Interviewer: The target is a MarR family transcriptional regulator from Pseudomonadota: MLPGSLQETTMLKSCASPYSHANCPSRFLLEQIADKWSVLVLGALCEKPLRFNEIKRSLEGITQKALTQCLRKLERNGIVERRVLAFSPIAVEYHITPLGHTLKEPFQALYRWTVEYLPQVAQAREVFDQRQEEQARTMSDASA

The starting nanobody, numbered sequentially, is: EVQLVESGGGLVQAGGSLRLSCVASGIFDDDNILAWYRQPPGNERDWVATIEDDKTKYADSVKGRFTVSRDNAKNTLYLQMNSLEPEDTATYYCWDTALEIWGQGTLVTVSS

Here is the predicted structure of the unmutated complex.
């Protein structure tokens, strides 16, 4: 039996902003899920559970090591579950958990943003790159 | 391409010991389920042992006699086999569950 309730101070130490403190629990969680492979792996698993090689095949450019580390991290955080299918030989599938499914809406919103604003971001990148090239030429010309 | 190569098999008398090795050309990961299987002459492959991280499981017929372990720095899976019996005679294979690949096998023969 637990003595009274757990200290509310412990639970209230979560940050008002997930980015304001290095040790904020929300910042830690964001760091665990906000990388390119985590987003893409969850996207691949969205339709149905998949085996390791099926996930790897669906994500162009991912290495075995990167996928293994990503799946371990997602499993450790309760977002993905590994289930054993068979024993002759042993075979496994990766499933999104109920907790993992709660990430569908935030990630879809992020994906929609990337699709809608890609042209503007591409233009901004081009403008930036042109400025860097012009600055380099100006510095070179001035050094005579 | 990742390959698995088993070694350490041979002829041994009943009651003896052998240690099998399975070396991968790729990386064994702590999250990956690695296993040993064996195929007795004229029979299907049977599960022997599984390791995932530090958790091990064994078939009832080998429990207490066989120990599976791994050395991730060497990308090597081991099977220590003690108190060998003639019924342990088989070709032993390692299995990588993530990659879904087998090794070529190593023959263990236990004579009475």

Designer: All structures and binding changes here come from computational predictions, not measurements.

Interviewer: What happens in the first trial, D29L/E100R?

Designer: It is predicted to bind far worse, and no reliable pose emerges. Originally, binder D29 and E100 form salt bridges with target R72 and R51. Removing one negative charge and reversing the other plausibly spoils that pairing.

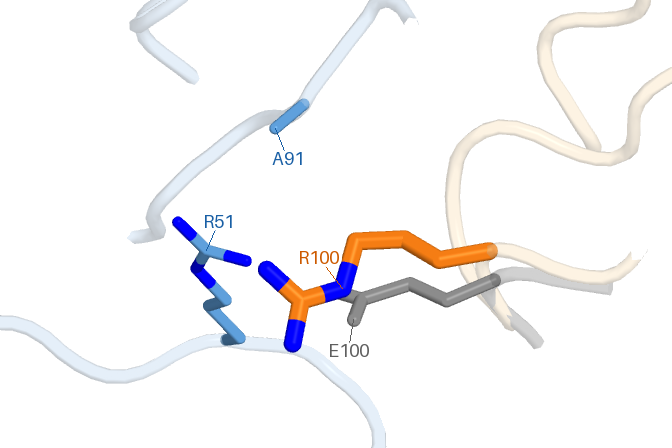
E100R overlaid on the earlier pose near target R51 and A91, with the old side chain gray, the new orange and target residues blue. Dashes in these pictures mark polar contacts in a single prediction; only those that persist from model to model count as bonds in the text.

Interviewer: And D30E/W95K?

Designer: Predicted binding is much worse, again without a dependable pose. Binder D30 only grazes target R72, but W95 in CDR3 rests against the target's P89–I90 loop and hydrogen-bonds to I90's backbone. A flexible, charged lysine probably replaces that ring poorly.

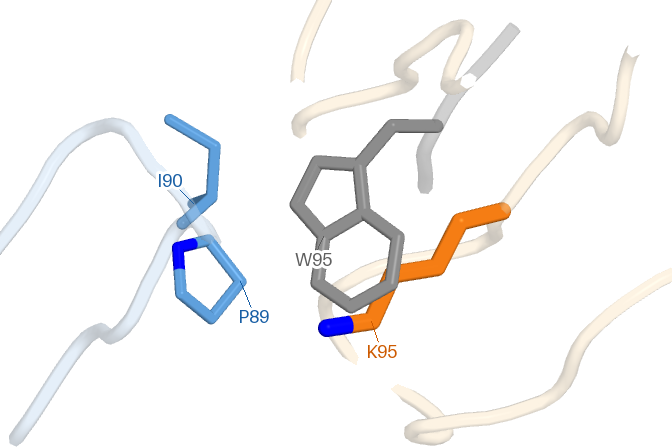
W95K beside target P89 and I90.

Interviewer: What about D29E/E100D?

Designer: This too is predicted to bind far worse, and its placement is uncertain. Both charges survive, so reach toward target R72 and R51 may matter. The starting design remains the template, the best so far, on which each trial builds.

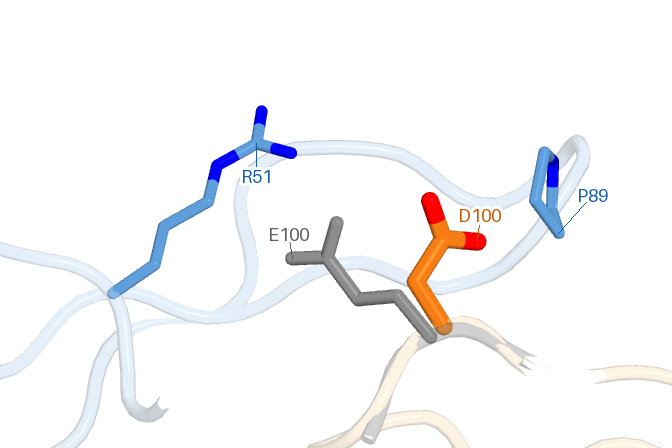
E100D overlaid on the earlier pose near target R51 and P89.

Interviewer: How does D31Q/L99F fare?

Designer: It is predicted to bind better and becomes the template. Binder Q31 gives up a salt bridge to target R72 but keeps the packing there and the backbone hydrogen bond to R82. Being neutral, it also escapes likely repulsion from target E75. F99 retains leucine's contacts with target N53 and Q64. Either mutation could be responsible.

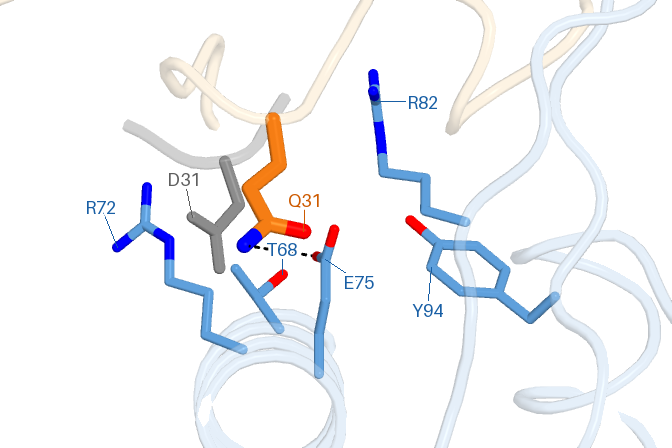
D31Q among target R72, E75 and R82.

Interviewer: Next, D29E/Q31K in CDR1?

Designer: The prediction is worse binding. Binder E29 preserves aspartate's contacts with target T68 and R72, but K31 stops packing against R72, perhaps through positive charges repelling. Binder T97 also loses target A91 and V92.

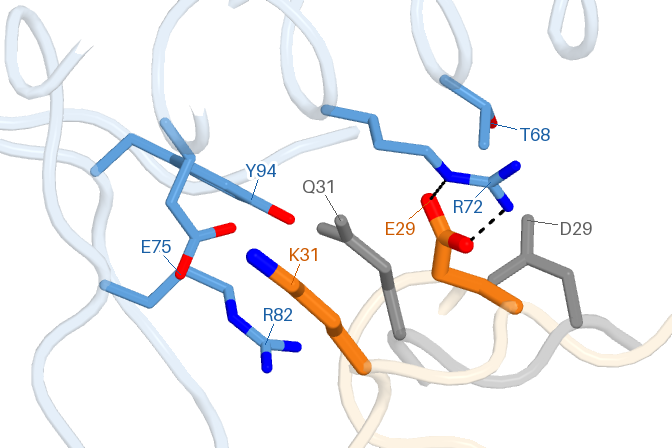
Q31K/D29E near target T68, R72, E75 and R82.

Interviewer: And E52I/T97S?

Designer: That pair is predicted to bind far worse. Isoleucine at CDR2 position 52 cannot keep the salt bridge to target R82, although binder D53 forms one instead. S97, lacking threonine's methyl, touches only target I90, which suggests too little nonpolar bulk.

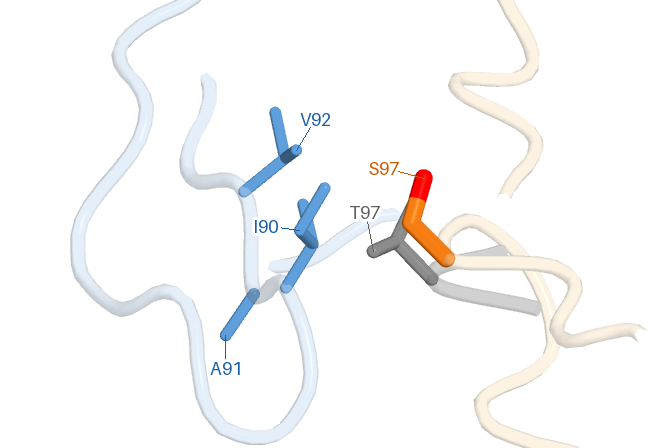
T97S beside target I90, A91 and V92.

Interviewer: What does D54G/A98Q do?

Designer: It is predicted to bind better, so both mutations enter the template. In CDR3, Q98 keeps alanine's contact with target F52, while its longer, polar side chain hydrogen-bonds to T68 and Y94. That seems the likelier cause, since binder position 54 has no lasting contact either way, but neither mutation is tested alone.

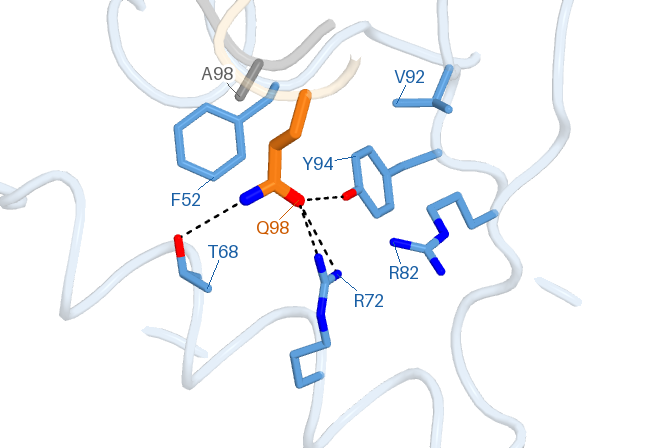
A98Q among target F52, T68 and Y94.

Interviewer: Then D29Y/I33V?

Designer: Binding is predicted to be worse. Binder V33 packs against target V84 and V92, which isoleucine only brushes. Y29, however, loses aspartate's contact with target T68 and salt bridge to R72. Binder D30 takes over the bridge, apparently without making up the loss.

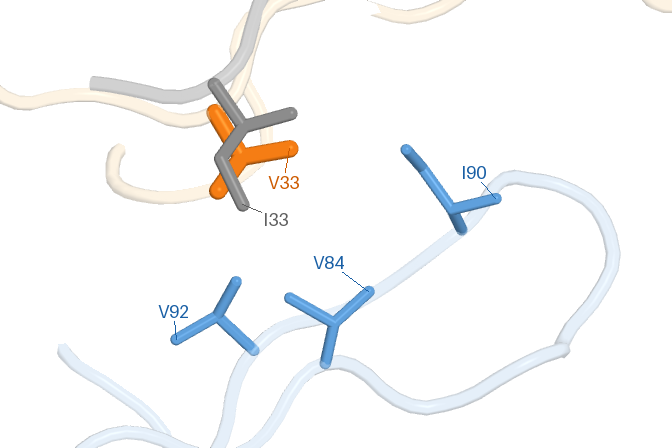
I33V beside target V84, I90 and V92.

Interviewer: How about I27H/Q98E?

Designer: It is predicted to bind about as well, and the template stands. Binder H27 leans on target K65 as isoleucine does. E98 gains salt bridges to target R72 and R82, but its hydrogen bond to T68 goes, as does binder Q31's to R72. These changes may cancel.

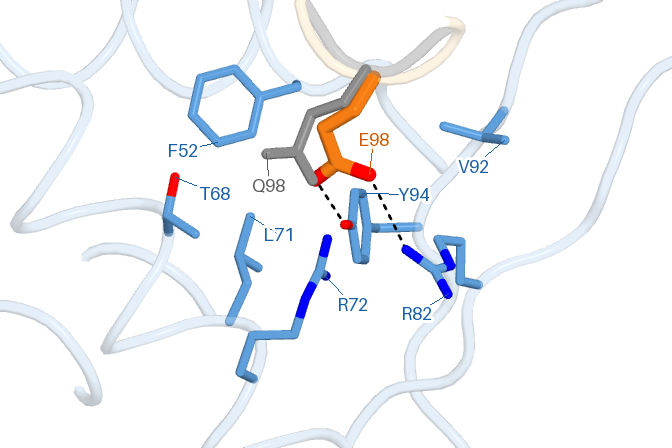
Q98E among target T68, R72, R82 and Y94.

Interviewer: And W95F/F99M in CDR3?

Designer: This variant is predicted to bind worse. Binder M99 preserves the contacts with target F52, N53 and Q64. F95 still rests on target P89 but lacks tryptophan's ring NH and loses the hydrogen bond to I90's backbone, a plausible cost.

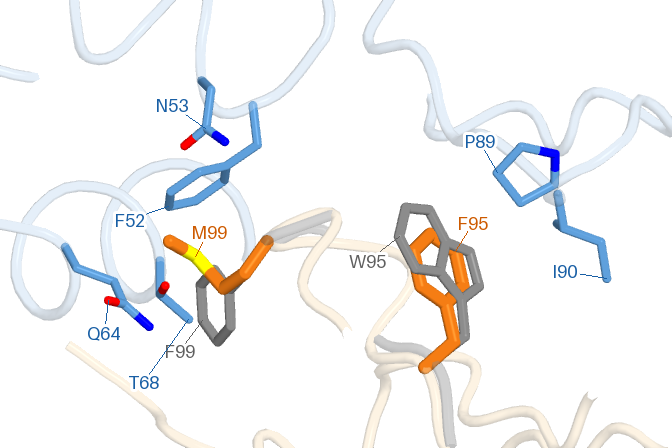
F99M/W95F near target F52, Q64, P89 and I90.

Interviewer: What comes of N32Q/Q98W?

Designer: Worse predicted binding. Binder position 32 goes from skimming target R82 to no stable contact. W98 keeps target F52 and the hydrogen bond to Y94, but trades the bond to T68 for packing. Its bulk may displace neighbors, since binder F99 loses target F52.

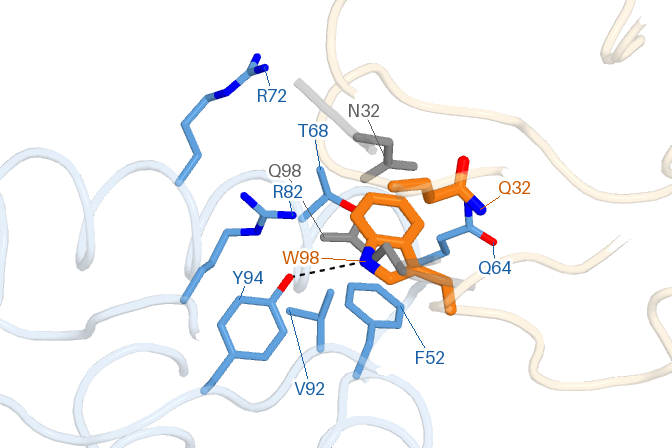
Q98W/N32Q near target F52, T68, R72 and Y94.

Interviewer: And N32Q/T97V?

Designer: This combination is predicted to bind better and becomes the template. Binder Q32 now hydrogen-bonds to target R72, while Q31 stops doing so. V97 swaps threonine's hydroxyl for a methyl and touches target A91 as well as I90, which should suit that nonpolar patch. N32Q also appears in the previous trial, so any benefit from it seems to depend on context.

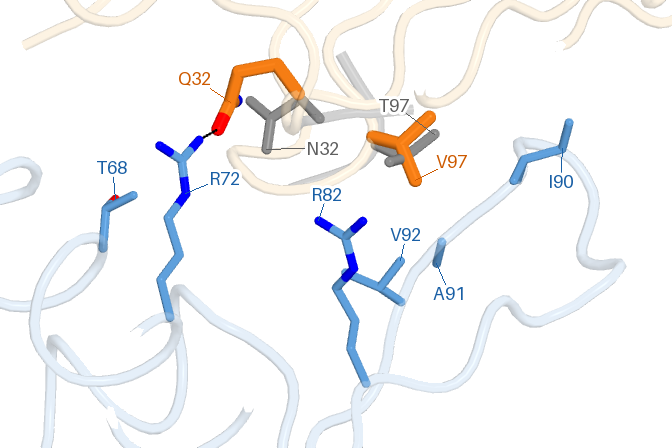
T97V/N32Q near target R72, I90 and A91.

Interviewer: Where does F99W/I101R lead?

Designer: To far worse predicted binding. Binder W99 keeps phenylalanine's contacts with target F52, N53 and Q64, and position 101 loses only a faint touch on Q64. The contacts don't explain so large a drop.

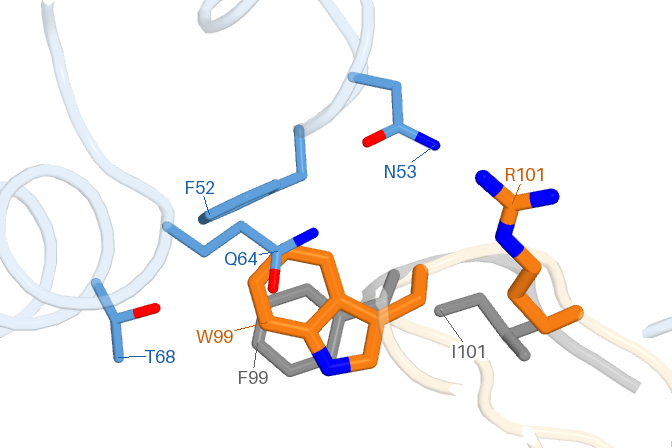
F99W/I101R near target F52, N53 and Q64.

Interviewer: What about D29E/V97I?

Designer: It is predicted to bind much worse. Binder I97 touches target I90 and A91 just as valine does, but E29 loses the salt bridge to R72, and Q32's hydrogen bond there goes too. New bridges from binder D30, E52 and D53 don't rescue it. Either longer side chain might disturb the fit.

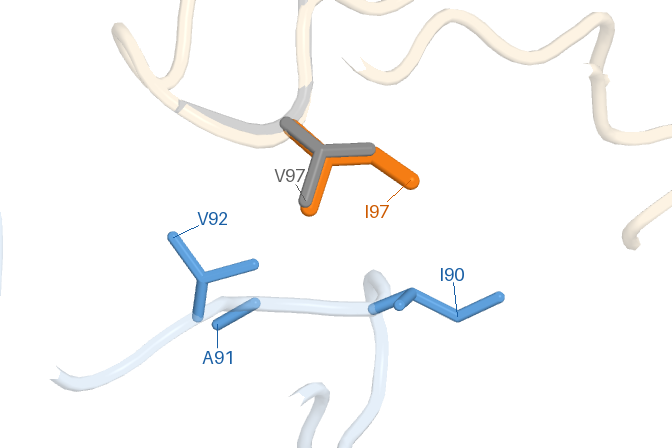
V97I beside target I90, A91 and V92.

Interviewer: And I27R/W95M?

Designer: The prediction is far worse binding. Binder R27 loses isoleucine's packing on target K65 and T68, possibly repelled by the lysine. M95 merely grazes target I90, giving up both the P89 contact and the hydrogen bond.

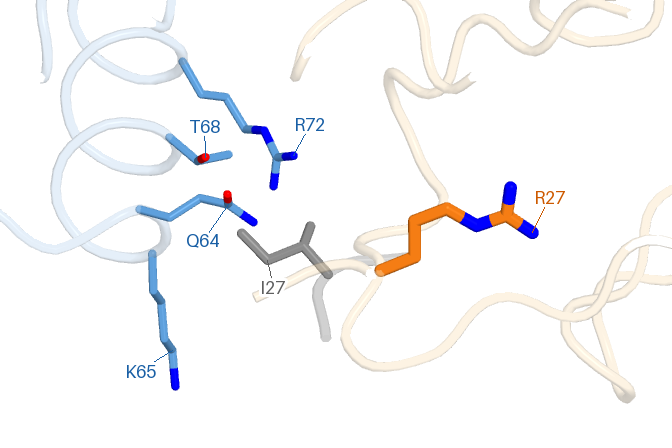
I27R near target Q64, K65 and T68.

Interviewer: How does W95V/V97R do?

Designer: It is predicted to bind far worse. Binder R97 keeps target I90, loses A91 and hydrogen-bonds to L85's backbone, while little V95 makes no lasting contact. Binder Y37's bond to I90 and W102's packing on P89 also vanish, suggesting a looser hold on that loop.

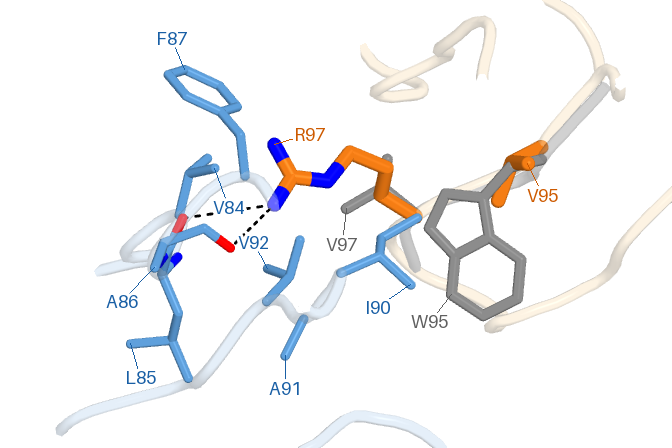
V97R/W95V near target L85, I90 and A91.

Interviewer: Which design is best overall?

Designer: The template carrying D31Q/N32Q/D54G/T97V/A98Q/L99F. It is predicted to bind far better than the start, with a confidently modelled interface: EVQLVESGGGLVQAGGSLRLSCVASGIFDDQQILAWYRQPPGNERDWVATIEDGKTKYADSVKGRFTVSRDNAKNTLYLQMNSLEPEDTATYYCWDVQFEIWGQGTLVTVSS

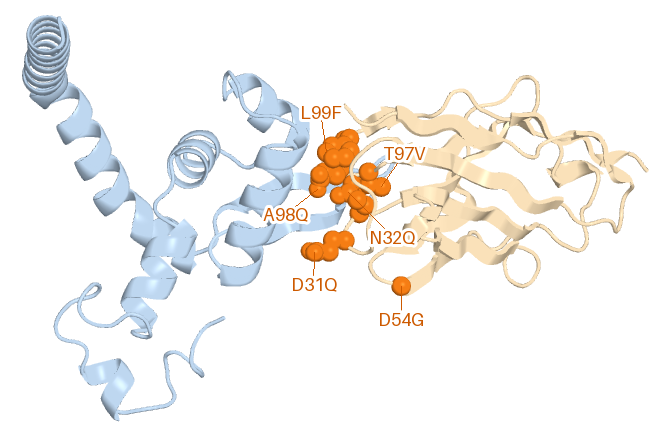
The final complex, with the target pale blue, the binder pale orange and mutated side chains as orange spheres.

Interviewer: So what does this target want from a binder?

Designer: The predictions favor enclosing the target's P89–I90 loop with aromatic residues: binder W95 and framework Y37, W47 and W102, with W95 and Y37 hydrogen-bonding to I90's backbone. Beside them, position 97 seems to suit a compact, nonpolar valine. Binder Q98 supplies polar reach to target T68 and Y94, while F99 lies against F52 and Q64, and I27 against K65 and T68.

The target's arginines favor well-placed acids, binder D29 for R72 and E100 for R51, with neutral Q31 and Q32 also around R72. Extra salt bridges alone don't ensure better predicted binding.

The predictions argue against replacing binder D29, W95 or E100, even conservatively, against tryptophan at 98 or 99, and against adding positive charge along this interface. Because every trial pairs mutations, these preferences for single positions remain inferences.